# Reading an Antibody Interface on RsfS, One Substitution at a Time

The binder covers a mixed patch of the ribosomal silencing factor RsfS from Bacillales, a protein that keeps the two ribosomal subunits from joining. The patch has a greasy floor, an arginine, and several acidic residues along one edge. The binder is an antibody Fv, a heavy chain (H:) paired with a light chain (L:). Binder residues carry those prefixes and target residues carry none; each chain is numbered sequentially.

Target: MTLDLVEVAKLAVQAAEEKKAVRPVILDIQGLSVIADYFVIASGHSEKQVQSIATGVKDSLEEAGVHVRGVEGYDQGRWVLIDAGDVVIHIFHRDERDFYDLERLWGDAKTVGVQ

Starting design: VH: EVKLEESGGGLVQPGGSMKLSCAASGFSFSGQIMDWVRQSPEKGLEWVAEIHSILGILAIHYAESVKGRFTVSRDDSKSSVYLQMNSLRAEDTGIYYCSGDNQAYWGQGTLVTVSA VL: QVVLTQSPGIMSASPGEKVTITCSASSSVSKMYWFQQKPGTSPKLWIYSTSKLISGVPARFRGSGSGTSYSLTISRMEAEDAATYYCQQRGSTSITFGGGTKLEIK

A model of the two together, with the target as the first chain:
């Protein structure tokens, strides 16, 4: 029925990988935030691929019974934010991933192994 | 047109307090990475603090020289960032800039002078 | 904290001359950022992620380097390039600037 939160994050990674996402990672932010537990960060090479990855992630989460509360930035395909509550998924165009560098910004977070 | 406008600077004695404000317009403020950076002739550019908010989830970092004395905050409903400065020292004197979109946009700065 | 040392502190160049400004880090960093500042104005982000030019930055500018050694190069100096240039590194919890290089036109 309900996946635990790390498994939701891993499902998002699997869905992103099916769309050929680049370097998907999971950041454990539990010690840094009381609002969410995990960030998932991945990238695509083009706006169109970013949109495809984002759609794949959203669809896979919903098929598994995970509620997606919102999606922001889809139309531009440069930084798509998928709000799954305690898991927040970031799908970047590769240039924006380099520019914003959220992994540095949240560098106190531990990286979760993706088997 | 992107615009960042700092305010609240002025003259203050050592040990005093001051709050700076930065009002943003012309871009979507939500999700922005905002910074405070200061500049003096003696020290050049010094990063002071950063604040990022995604869905109310905050990442906040301070320069070691201001940690414990300065507090950065934001109010997304007002598209504003603030810098509360306590226990001010002469070394804190400088022009304080607000920057947005991960330092891509900068305001004109506000002068803070800490002098006995 | 990572200390950035820029060299030279001040330099002059004639129009058309190649300019190289260096930035040395006290420990290895993965990326370098560069800012341009003209007198009486705010700094402008000029180069990010070591080598990527901000939109509107002339193609004569180039960023390069790795580890502890980074540079900003202008292939042909123009009068409008006279400014102070700062390097910056961004660590996980701290951001630091170099001391600046003042570039003057001859």
């Amino acid at each position: 029925m309900t996946l635990d939160l790390v498994e939701v994050a891993k499902l998002a990674v699997q869905a992103a990988e099916e769309k050929k996402a680049v370097r998907p990672v999971i950041l454990d932010i539990q010690g840094l935030s009381v609002i969410a537990d995990y960030f998932v960060i991945a990238s695509g090479h083009s706006e169109k691929q970013v949109q495809s990855i984002a759609t794949g992630v959203k669809d896979s989460l919903e098929e598994a019974g995970v509620h997606v509360r919102g999606v922001e930035g889809y139309d531009q395909g440069r930084w798509v934010l998928i709000d799954a509550g305690d898991v927040v998924i970031h799908i970047f165009h590769r240039d924006e991933r380099d520019f914003y560098d959220l992994e540095r910004l949240w560098g106190d977070a531990k990286t979760v192994g993706v088997q | 047109e992107v615009k960042l406008e700092e305010s609240g600077g002025g003259l203050v004695q050592p040990g005093g307090s001051m709050k700076l404000s930065c009002a943003a317009s012309g871009f979507s403020f939500s999700g922005q990475i905002m910074d405070w950076v200061r500049q003096s002739p003696e020290k050049g550019l010094e990063w002071v603090a950063e604040i990022h908010s995604i869905l109310g989830i905050l990442a906040i970092h301070y320069a070691e020289s201001v940690k414990g004395r300065f507090t950065v905050s934001r109010d997304d409903s007002k598209s504003s960032v603030y810098l509360q400065m306590n226990s001010l020292r002469a070394e804190d004197t400088g022009i304080y800039y607000c920057s947005g979109d991960n330092q891509a946009y900068w305001g004109q700065g506000t002068l803070v002078t800490v002098s006995a | 904290q990572v200390v950035l040392t820029q060299s030279p502190g001040i330099m002059s160049a004639s129009p058309g001359e190649k300019v190289t400004i260096t930035c040395s880090a006290s420990s290895s960093v993965s990326k370098m950022y560069w800012f341009q500042q003209k007198p009486g104005t705010s700094p402008k982000l000029w180069i990010y992620s070591t080598s990527k030019l901000i939109s509107g930055v002339p193609a004569r500018f180039r960023g390069s380097g790795s580890g502890t050694s980074y540079s900003l190069t202008i292939s042909r100096m123009e009068a409008e390039d006279a400014a102070t240039y700062y390097c910056q590194q961004r660590g996980s919890t701290s951001i630091t600037f170099g001391g600046g290089t003042k570039l003057e036109i001859k």

The heavy chain does most of the covering. Its CDR-H2 lies over W79, L81, V88, L105 and W106, and H:E50 forms a salt bridge with R104. CDR-H3 meets F99 and Y100. The light chain sits near D95, D98, D101 and R104. Structures and binding effects here are all computed; none is measured. Each candidate is compared with the template, the best design so far.

## 1. H:L55W and L:I95W

Q: H:L55, in CDR-H2, sits against L81, D83 and V88. L:I95, in CDR-L3, only grazes R104. What happens when both become tryptophan?

A: The candidate is predicted to bind much more weakly, so the template stays as it is. The modelled complex is too uncertain to read new contacts from. Tryptophan is much bulkier than either original residue, so crowding is a possible reason, but neither substitution can be singled out.

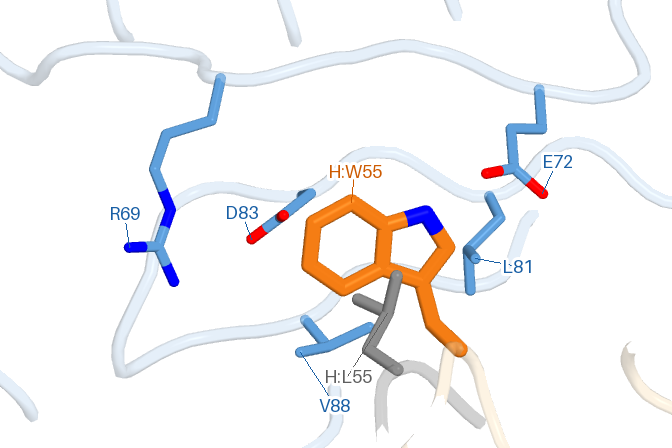
H:L55W modelled on the earlier design's pose, near target residues R69, E72, L81, D83 and V88 (old side chain gray, new one orange, target blue). Here and below, any dashes link polar atoms that lie close in one sampled model; the text follows the consensus of the predictions, so the two can differ.

## 2. H:G56A, H:I57L, L:Y48W and L:S92A

Q: H:I57, in CDR-H2, touches I35, A36, F39 and W106, with H:G56 beside it. L:Y48 lies on F99, and L:S92 on G107. Can all four change?

A: Together they are computed to be unfavorable, and none is kept. H:L57 loses W106, while L:W48 keeps F99 and adds D98. H:A56 and L:A92 touch what their predecessors touched. Leucine is as greasy as isoleucine but shaped differently, which may matter here, though four substitutions share the result.

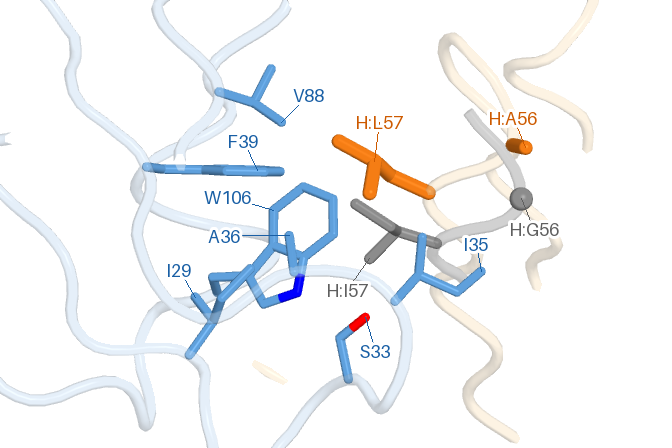
H:I57L and H:G56A, with target residues I29, S33, I35, A36, F39, V88 and W106.

## 3. H:H52F and H:L58F

Q: In CDR-H2, H:H52 reaches only L105, and H:L58 brushes L32 and W106. What do two phenylalanines do?

A: This candidate is predicted to bind more tightly, and both substitutions enter the template. H:F52 now contacts W79, L102, L105 and W106, whereas H:F58 touches no more than H:L58 did. An apolar aromatic ring probably suits this greasy cluster better than a polar histidine, although the pair is tested only together.

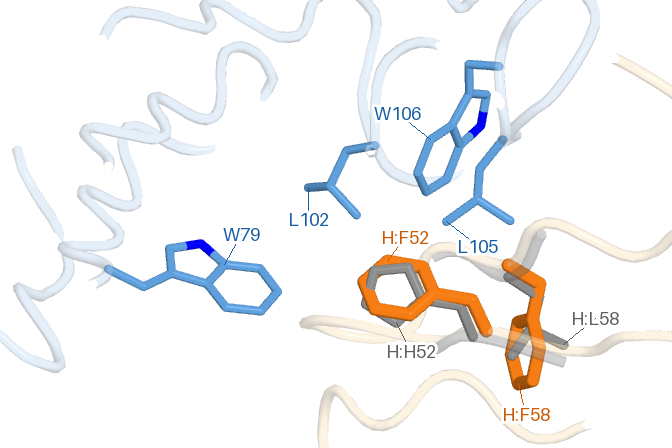
H:H52F and H:L58F, with target residues W79, L102, L105 and W106.

## 4. H:S30M and H:I54V

Q: H:S30, in CDR-H1, has no steady contact, and H:I54, in CDR-H2, rests on L81. Does a longer side chain at one and a shorter one at the other matter?

A: The pair is predicted to be neutral, and the template is unchanged. H:M30 reaches W79, H:V54 holds on to L81, and H:I57 touches W106 again. Valine and isoleucine are both small and apolar, so they may serve L81 about equally well.

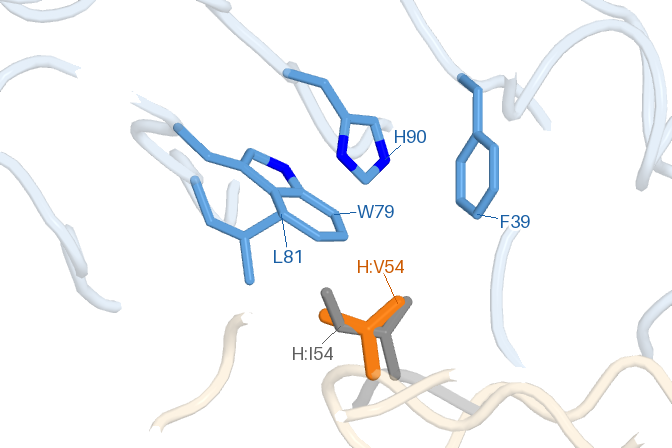
H:I54V, with target residues F39, W79, L81 and H90.

## 5. H:G31H, H:I57A, H:D101H and L:K52N

Q: H:G31 grazes W79; H:D101, in CDR-H3, hydrogen-bonds to Y100; L:K52, in CDR-L2, forms salt bridges with D95 and D98. What if these change while H:I57 shrinks to alanine?

A: The combination is expected to reduce affinity, and the template stands. H:H31 gains a hydrogen bond to E72, and H:H101 keeps its bond to Y100. Against that, H:A57 retains only I35, and L:N52 merely brushes D98. Alanine is probably too small to fill the space isoleucine fills, but the blame remains shared.

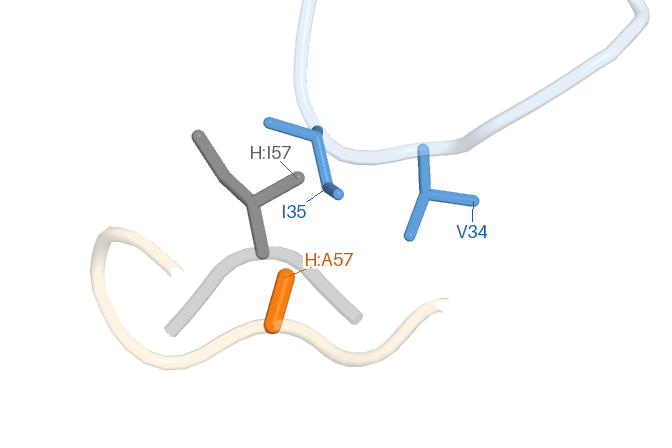
H:I57A, with the old binder laid onto the new pose and target residues V34 and I35.

## 6. H:G31P and L:Y48L

Q: H:G31 grazes W79, and L:Y48 lies on F99. How do proline and leucine fare in their places?

A: They score below the template in the prediction, and neither is adopted. H:P31 loses its light touch, while L:L48 stays on F99. Nearby, L:K31 gains a salt bridge with D98, but H:E50 comes away from L105 and H:D101 no longer rests on Y100. These mixed changes do not settle the cause.

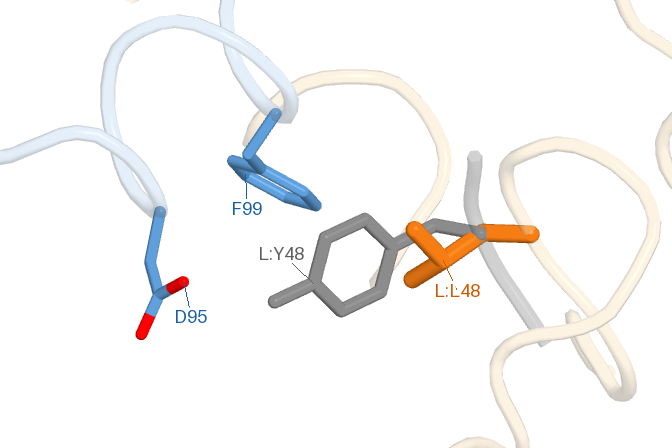
L:Y48L, with target residues D95 and F99.

## 7. L:R90I and L:G91S

Q: Two CDR-L3 neighbors face R104: L:R90 through its side chain, L:G91 through a backbone hydrogen bond. Can they become isoleucine and serine?

A: The candidate is predicted to be deleterious, so both originals remain. L:I90 still touches R104, but L:S91 only grazes it and its backbone hydrogen bond is gone. That loss is a plausible reason, though the two substitutions are not separated.

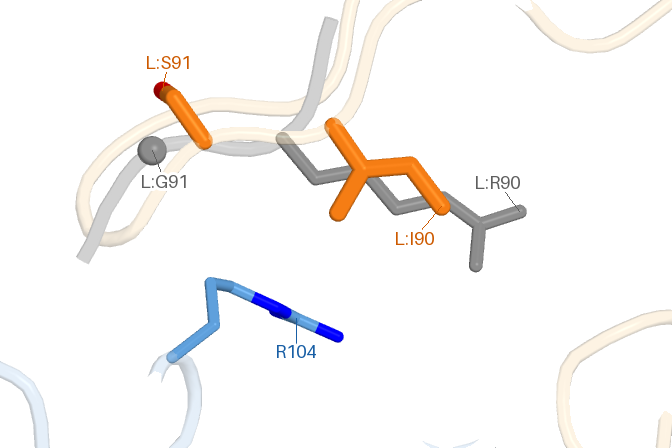
L:R90I and L:G91S, with target residue R104.

## 8. H:S30M, H:I54V, H:A104M and L:K52N

Q: The methionine and valine from candidate 4 return, joined by H:A104M in CDR-H3, where alanine just brushes F99, and by L:K52N. What does the larger set do?

A: It is computed to be favorable, and all four join the template. The contacts do not explain why: H:M30 finds no steady partner in this model, H:M104 touches F99 as lightly as alanine did, and L:N52 gives up both salt bridges. Since H:S30M and H:I54V alone were neutral, the gain appears only with the other two present, and it cannot be divided between them.

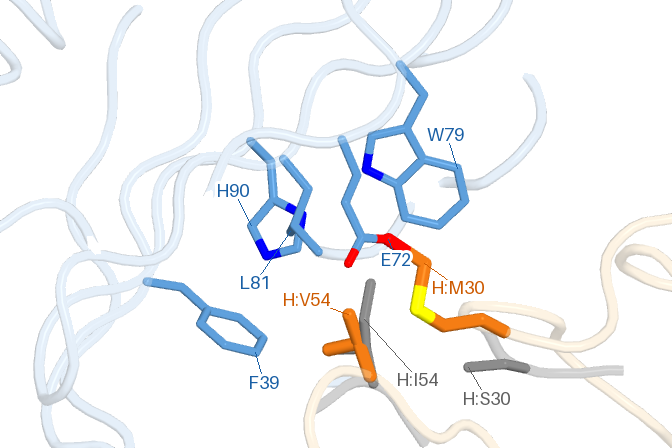
H:I54V and H:S30M, with target residues F39, E72, W79, L81 and H90.

## 9. H:I33L and H:I57F

Q: H:I33, in CDR-H1, sits on L105, and H:I57 on I35, A36, F39 and W106. Will leucine and phenylalanine do the same jobs?

A: They are predicted to weaken binding greatly, and the template keeps both isoleucines. H:L33 only grazes L105. H:F57 adds I29 and S33 but loses A36, so more contacts do not mean a better prediction. The larger ring may be crowded here, though H:I33L could also contribute.

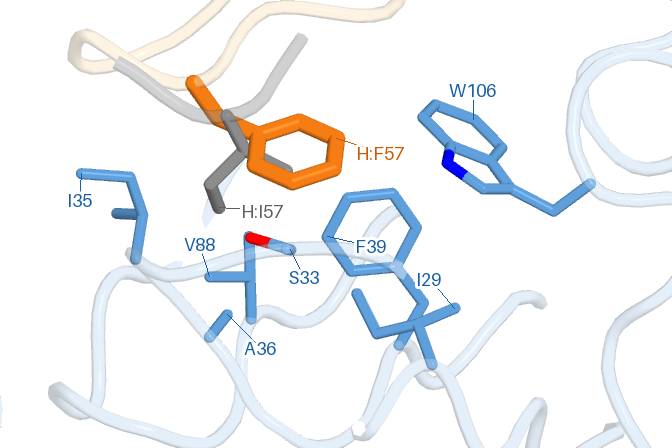
H:I57F, with target residues I29, S33, I35, A36, F39, V88 and W106.

## 10. H:E50N, H:F52M, H:L55H and L:G91V

Q: Three CDR-H2 residues and one in CDR-L3 change at once. H:E50 holds R104 by charge. Can asparagine, methionine, histidine and valine take over?

A: This candidate falls far below the template in predicted binding, and nothing is carried forward. H:N50 loses the salt bridge, H:M52 keeps only L102, H:H55 turns to E72 and D83, and L:V91 loses its contact with R104. Neutral asparagine cannot replace glutamate's charge, one likely cost among several.

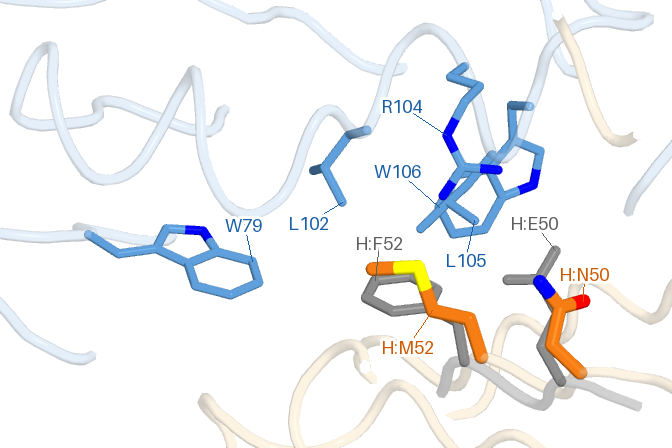
H:F52M and H:E50N, with target residues W79, L102, R104, L105 and W106.

## 11. H:E50Y, H:L55W, H:D101E and L:K31Q

Q: L:K31, in CDR-L1, forms a salt bridge with D101. What if it becomes glutamine while H:E50, H:L55 and H:D101 change too?

A: Affinity is expected to drop sharply, and the template holds. H:Y50 stays on L105 but loses the salt bridge with R104, and L:Q31 finds no steady partner. H:W55 trades V88 for E72, while H:E101 keeps only its hydrogen bond to Y100. Losing two charge pairs is a reasonable suspect, not a proven one.

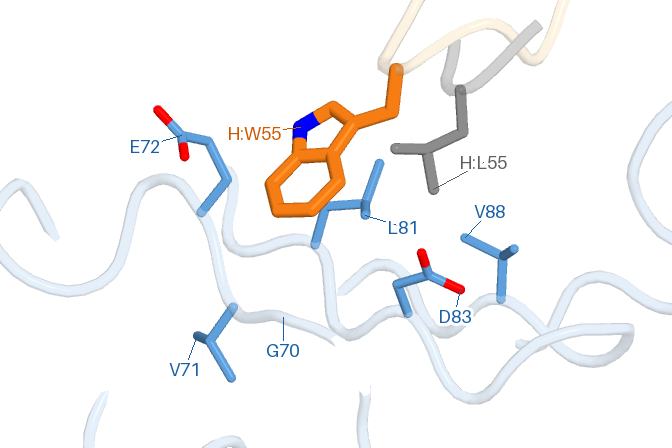
H:L55W, with target residues G70, V71, E72, L81, D83 and V88.

## 12. L:S49E and L:G91R

Q: L:S49, in CDR-L2, brushes D98, and L:G91 bonds to R104 through its backbone. What do two charged side chains bring?

A: The pair is computed to be strongly unfavorable, and both are dropped. L:E49 gains a hydrogen bond to the backbone of F99 but places a negative charge close to negative D98. L:R91 loses its contact with R104. Repulsion between like charges probably contributes.

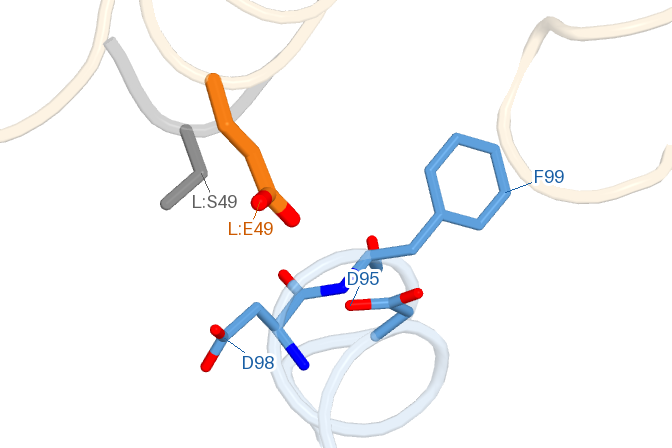
L:S49E, with target residues D95, D98 and F99.

## 13. H:M34D and H:N102M

Q: H:M34, in CDR-H1, has no steady target contact. H:N102, in CDR-H3, hydrogen-bonds to the backbone of F99 and touches Y100. What follows from aspartate and methionine?

A: The candidate scores above the template in predicted binding, and both substitutions are kept. H:M102 gives up the hydrogen bond but covers F99, Y100 and L105. A longer apolar side chain may suit that surface better. H:D34 still touches nothing steadily, so the contacts do not reveal its share.

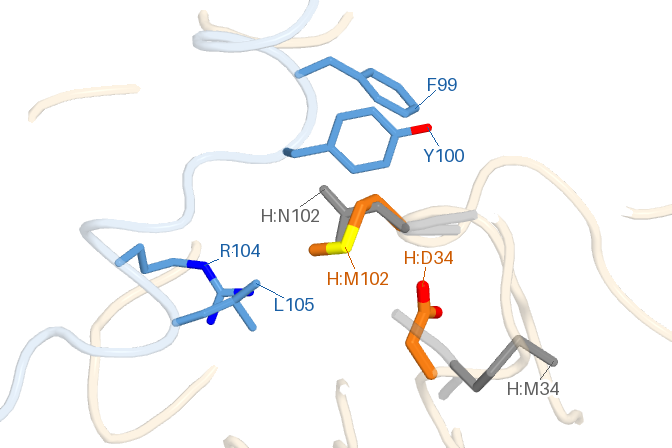
H:N102M and H:M34D, with target residues F99, Y100, R104 and L105.

## 14. H:M30S, H:F52Y, H:M102N and L:S94T

Q: H:M30 and H:M102 revert to their starting residues, H:F52 gains a hydroxyl, and L:S94, which has no steady contact, becomes threonine. Is anything lost?

A: Predicted binding is much weaker, so the template is retained. H:S30 loses L81, H:N102 regains its hydrogen bond but loses L105, and H:Y52 keeps only L105, leaving W79 and W106. Tyrosine's added polarity may fit this greasy site poorly, but the four effects are mixed.

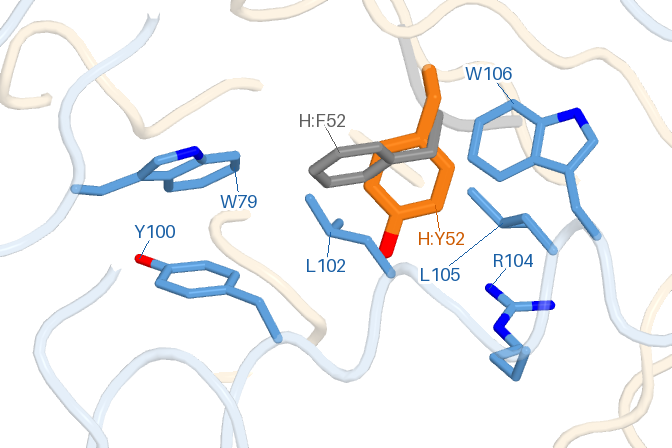
H:F52Y, with target residues W79, Y100, L102, R104, L105 and W106.

## 15. H:M102Y and L:S92L

Q: H:M102 touches F99, Y100 and L105, and L:S92 touches G107. Do larger side chains improve on them?

A: They are predicted to be highly deleterious, and the template does not change. Yet H:Y102 keeps all three neighbors and adds a hydrogen bond to R104, and L:L92 stays on G107. The one clear loss is H:E50's contact with L105, too little to explain so large a drop.

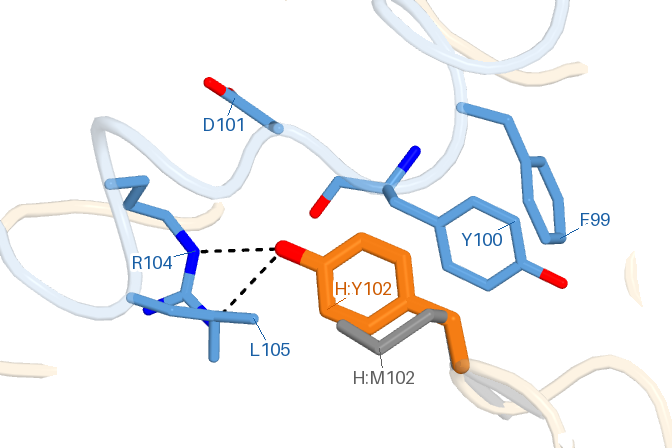
H:M102Y, with target residues F99, Y100, D101, R104 and L105.

## 16. H:F52H and L:K31E

Q: Histidine returns at H:52, and L:K31, the partner of D101, becomes glutamate. What does the model say?

A: A large loss of affinity is expected, and the template stays put. H:H52 falls back to L105 alone, and L:E31 sets a negative charge near negative D101. That reversal of charge is a likely penalty, alongside the loss of the apolar ring.

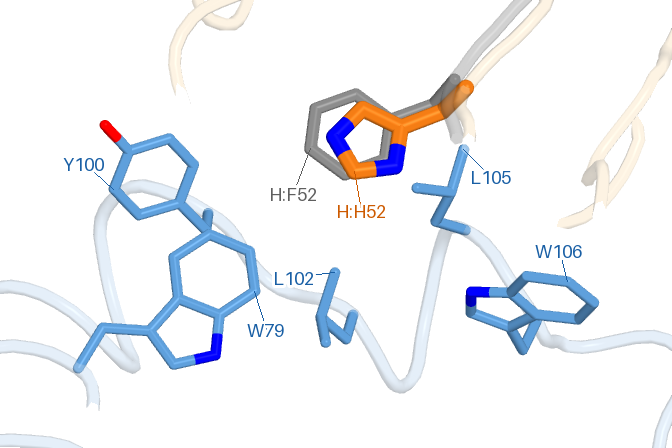
H:F52H, with target residues W79, Y100, L102, L105 and W106.

## 17. H:V54H and H:L55F

Q: H:V54 now touches L81, H90 and W106, while H:L55 covers L81, D83 and V88. Can histidine and phenylalanine replace them?

A: The pair is predicted to bind far more weakly and is rejected. H:H54 contacts only W79, and H:F55 swaps D83 and V88 for W79. Polar histidine is probably a poor match for the apolar surface valine covers, though H:L55F may be as much to blame.

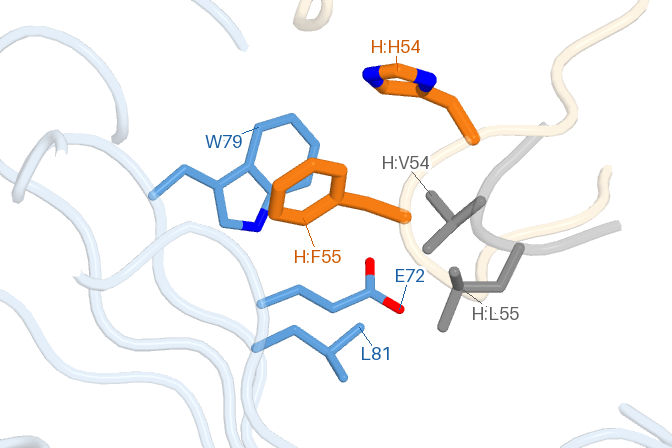
H:V54H and H:L55F, with the old binder laid onto the new pose and target residues E72, W79 and L81.

## The overall best design

The template from candidate 13 is the overall best, and it is predicted to bind far more tightly than the starting design. It carries H:S30M, H:M34D, H:H52F, H:I54V, H:L58F, H:A104M, H:N102M and L:K52N.

Final design: VH: EVKLEESGGGLVQPGGSMKLSCAASGFSFMGQIDDWVRQSPEKGLEWVAEIFSVLGIFAIHYAESVKGRFTVSRDDSKSSVYLQMNSLRAEDTGIYYCSGDMQMYWGQGTLVTVSA VL: QVVLTQSPGIMSASPGEKVTITCSASSSVSKMYWFQQKPGTSPKLWIYSTSNLISGVPARFRGSGSGTSYSLTISRMEAEDAATYYCQQRGSTSITFGGGTKLEIK

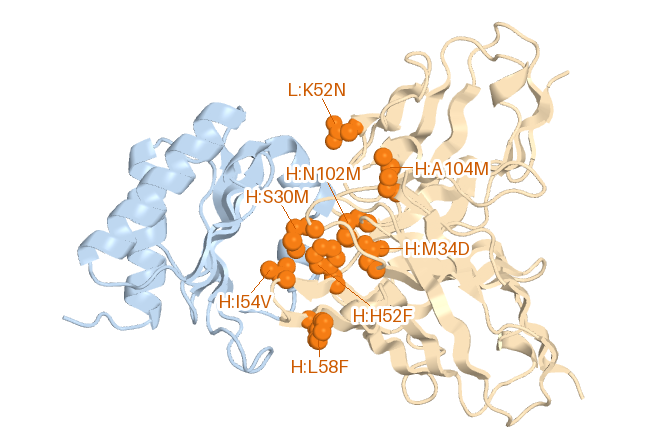
The whole final complex, target pale blue and binder pale orange, with side chains that differ from the start as orange spheres.

## What this target wants from a binder

The predictions favor a heavy chain that fills the greasy floor with side chains of the right size. At H:52 they favor phenylalanine, which reaches W79, L105 and W106; candidates with histidine, tyrosine or methionine there all fall far behind. Leucine at H:55 and isoleucine at H:57 are best left alone, since every candidate that changes either one does worse, whether the replacement is larger, smaller or similar in size. H:54 accepts isoleucine or valine, while histidine appears in a much weaker candidate. At H:102, methionine is favored over asparagine and tyrosine.

Charge matters at the rim. The predictions favor glutamate at H:50 facing R104 and lysine at L:31 facing D101, and advise against a negative charge near D98 or D101. Still, L:K52N gives up two salt bridges within an improved candidate, so not every charge pair is essential. Glycine at L:91, with its backbone hydrogen bond to R104, also seems worth keeping: serine, valine and arginine all appear in weaker candidates.

Most substitutions were tried in company, so these are leanings rather than isolated effects. Extra contacts or hydrogen bonds alone, as with H:I57F and H:M102Y, do not ensure a better prediction.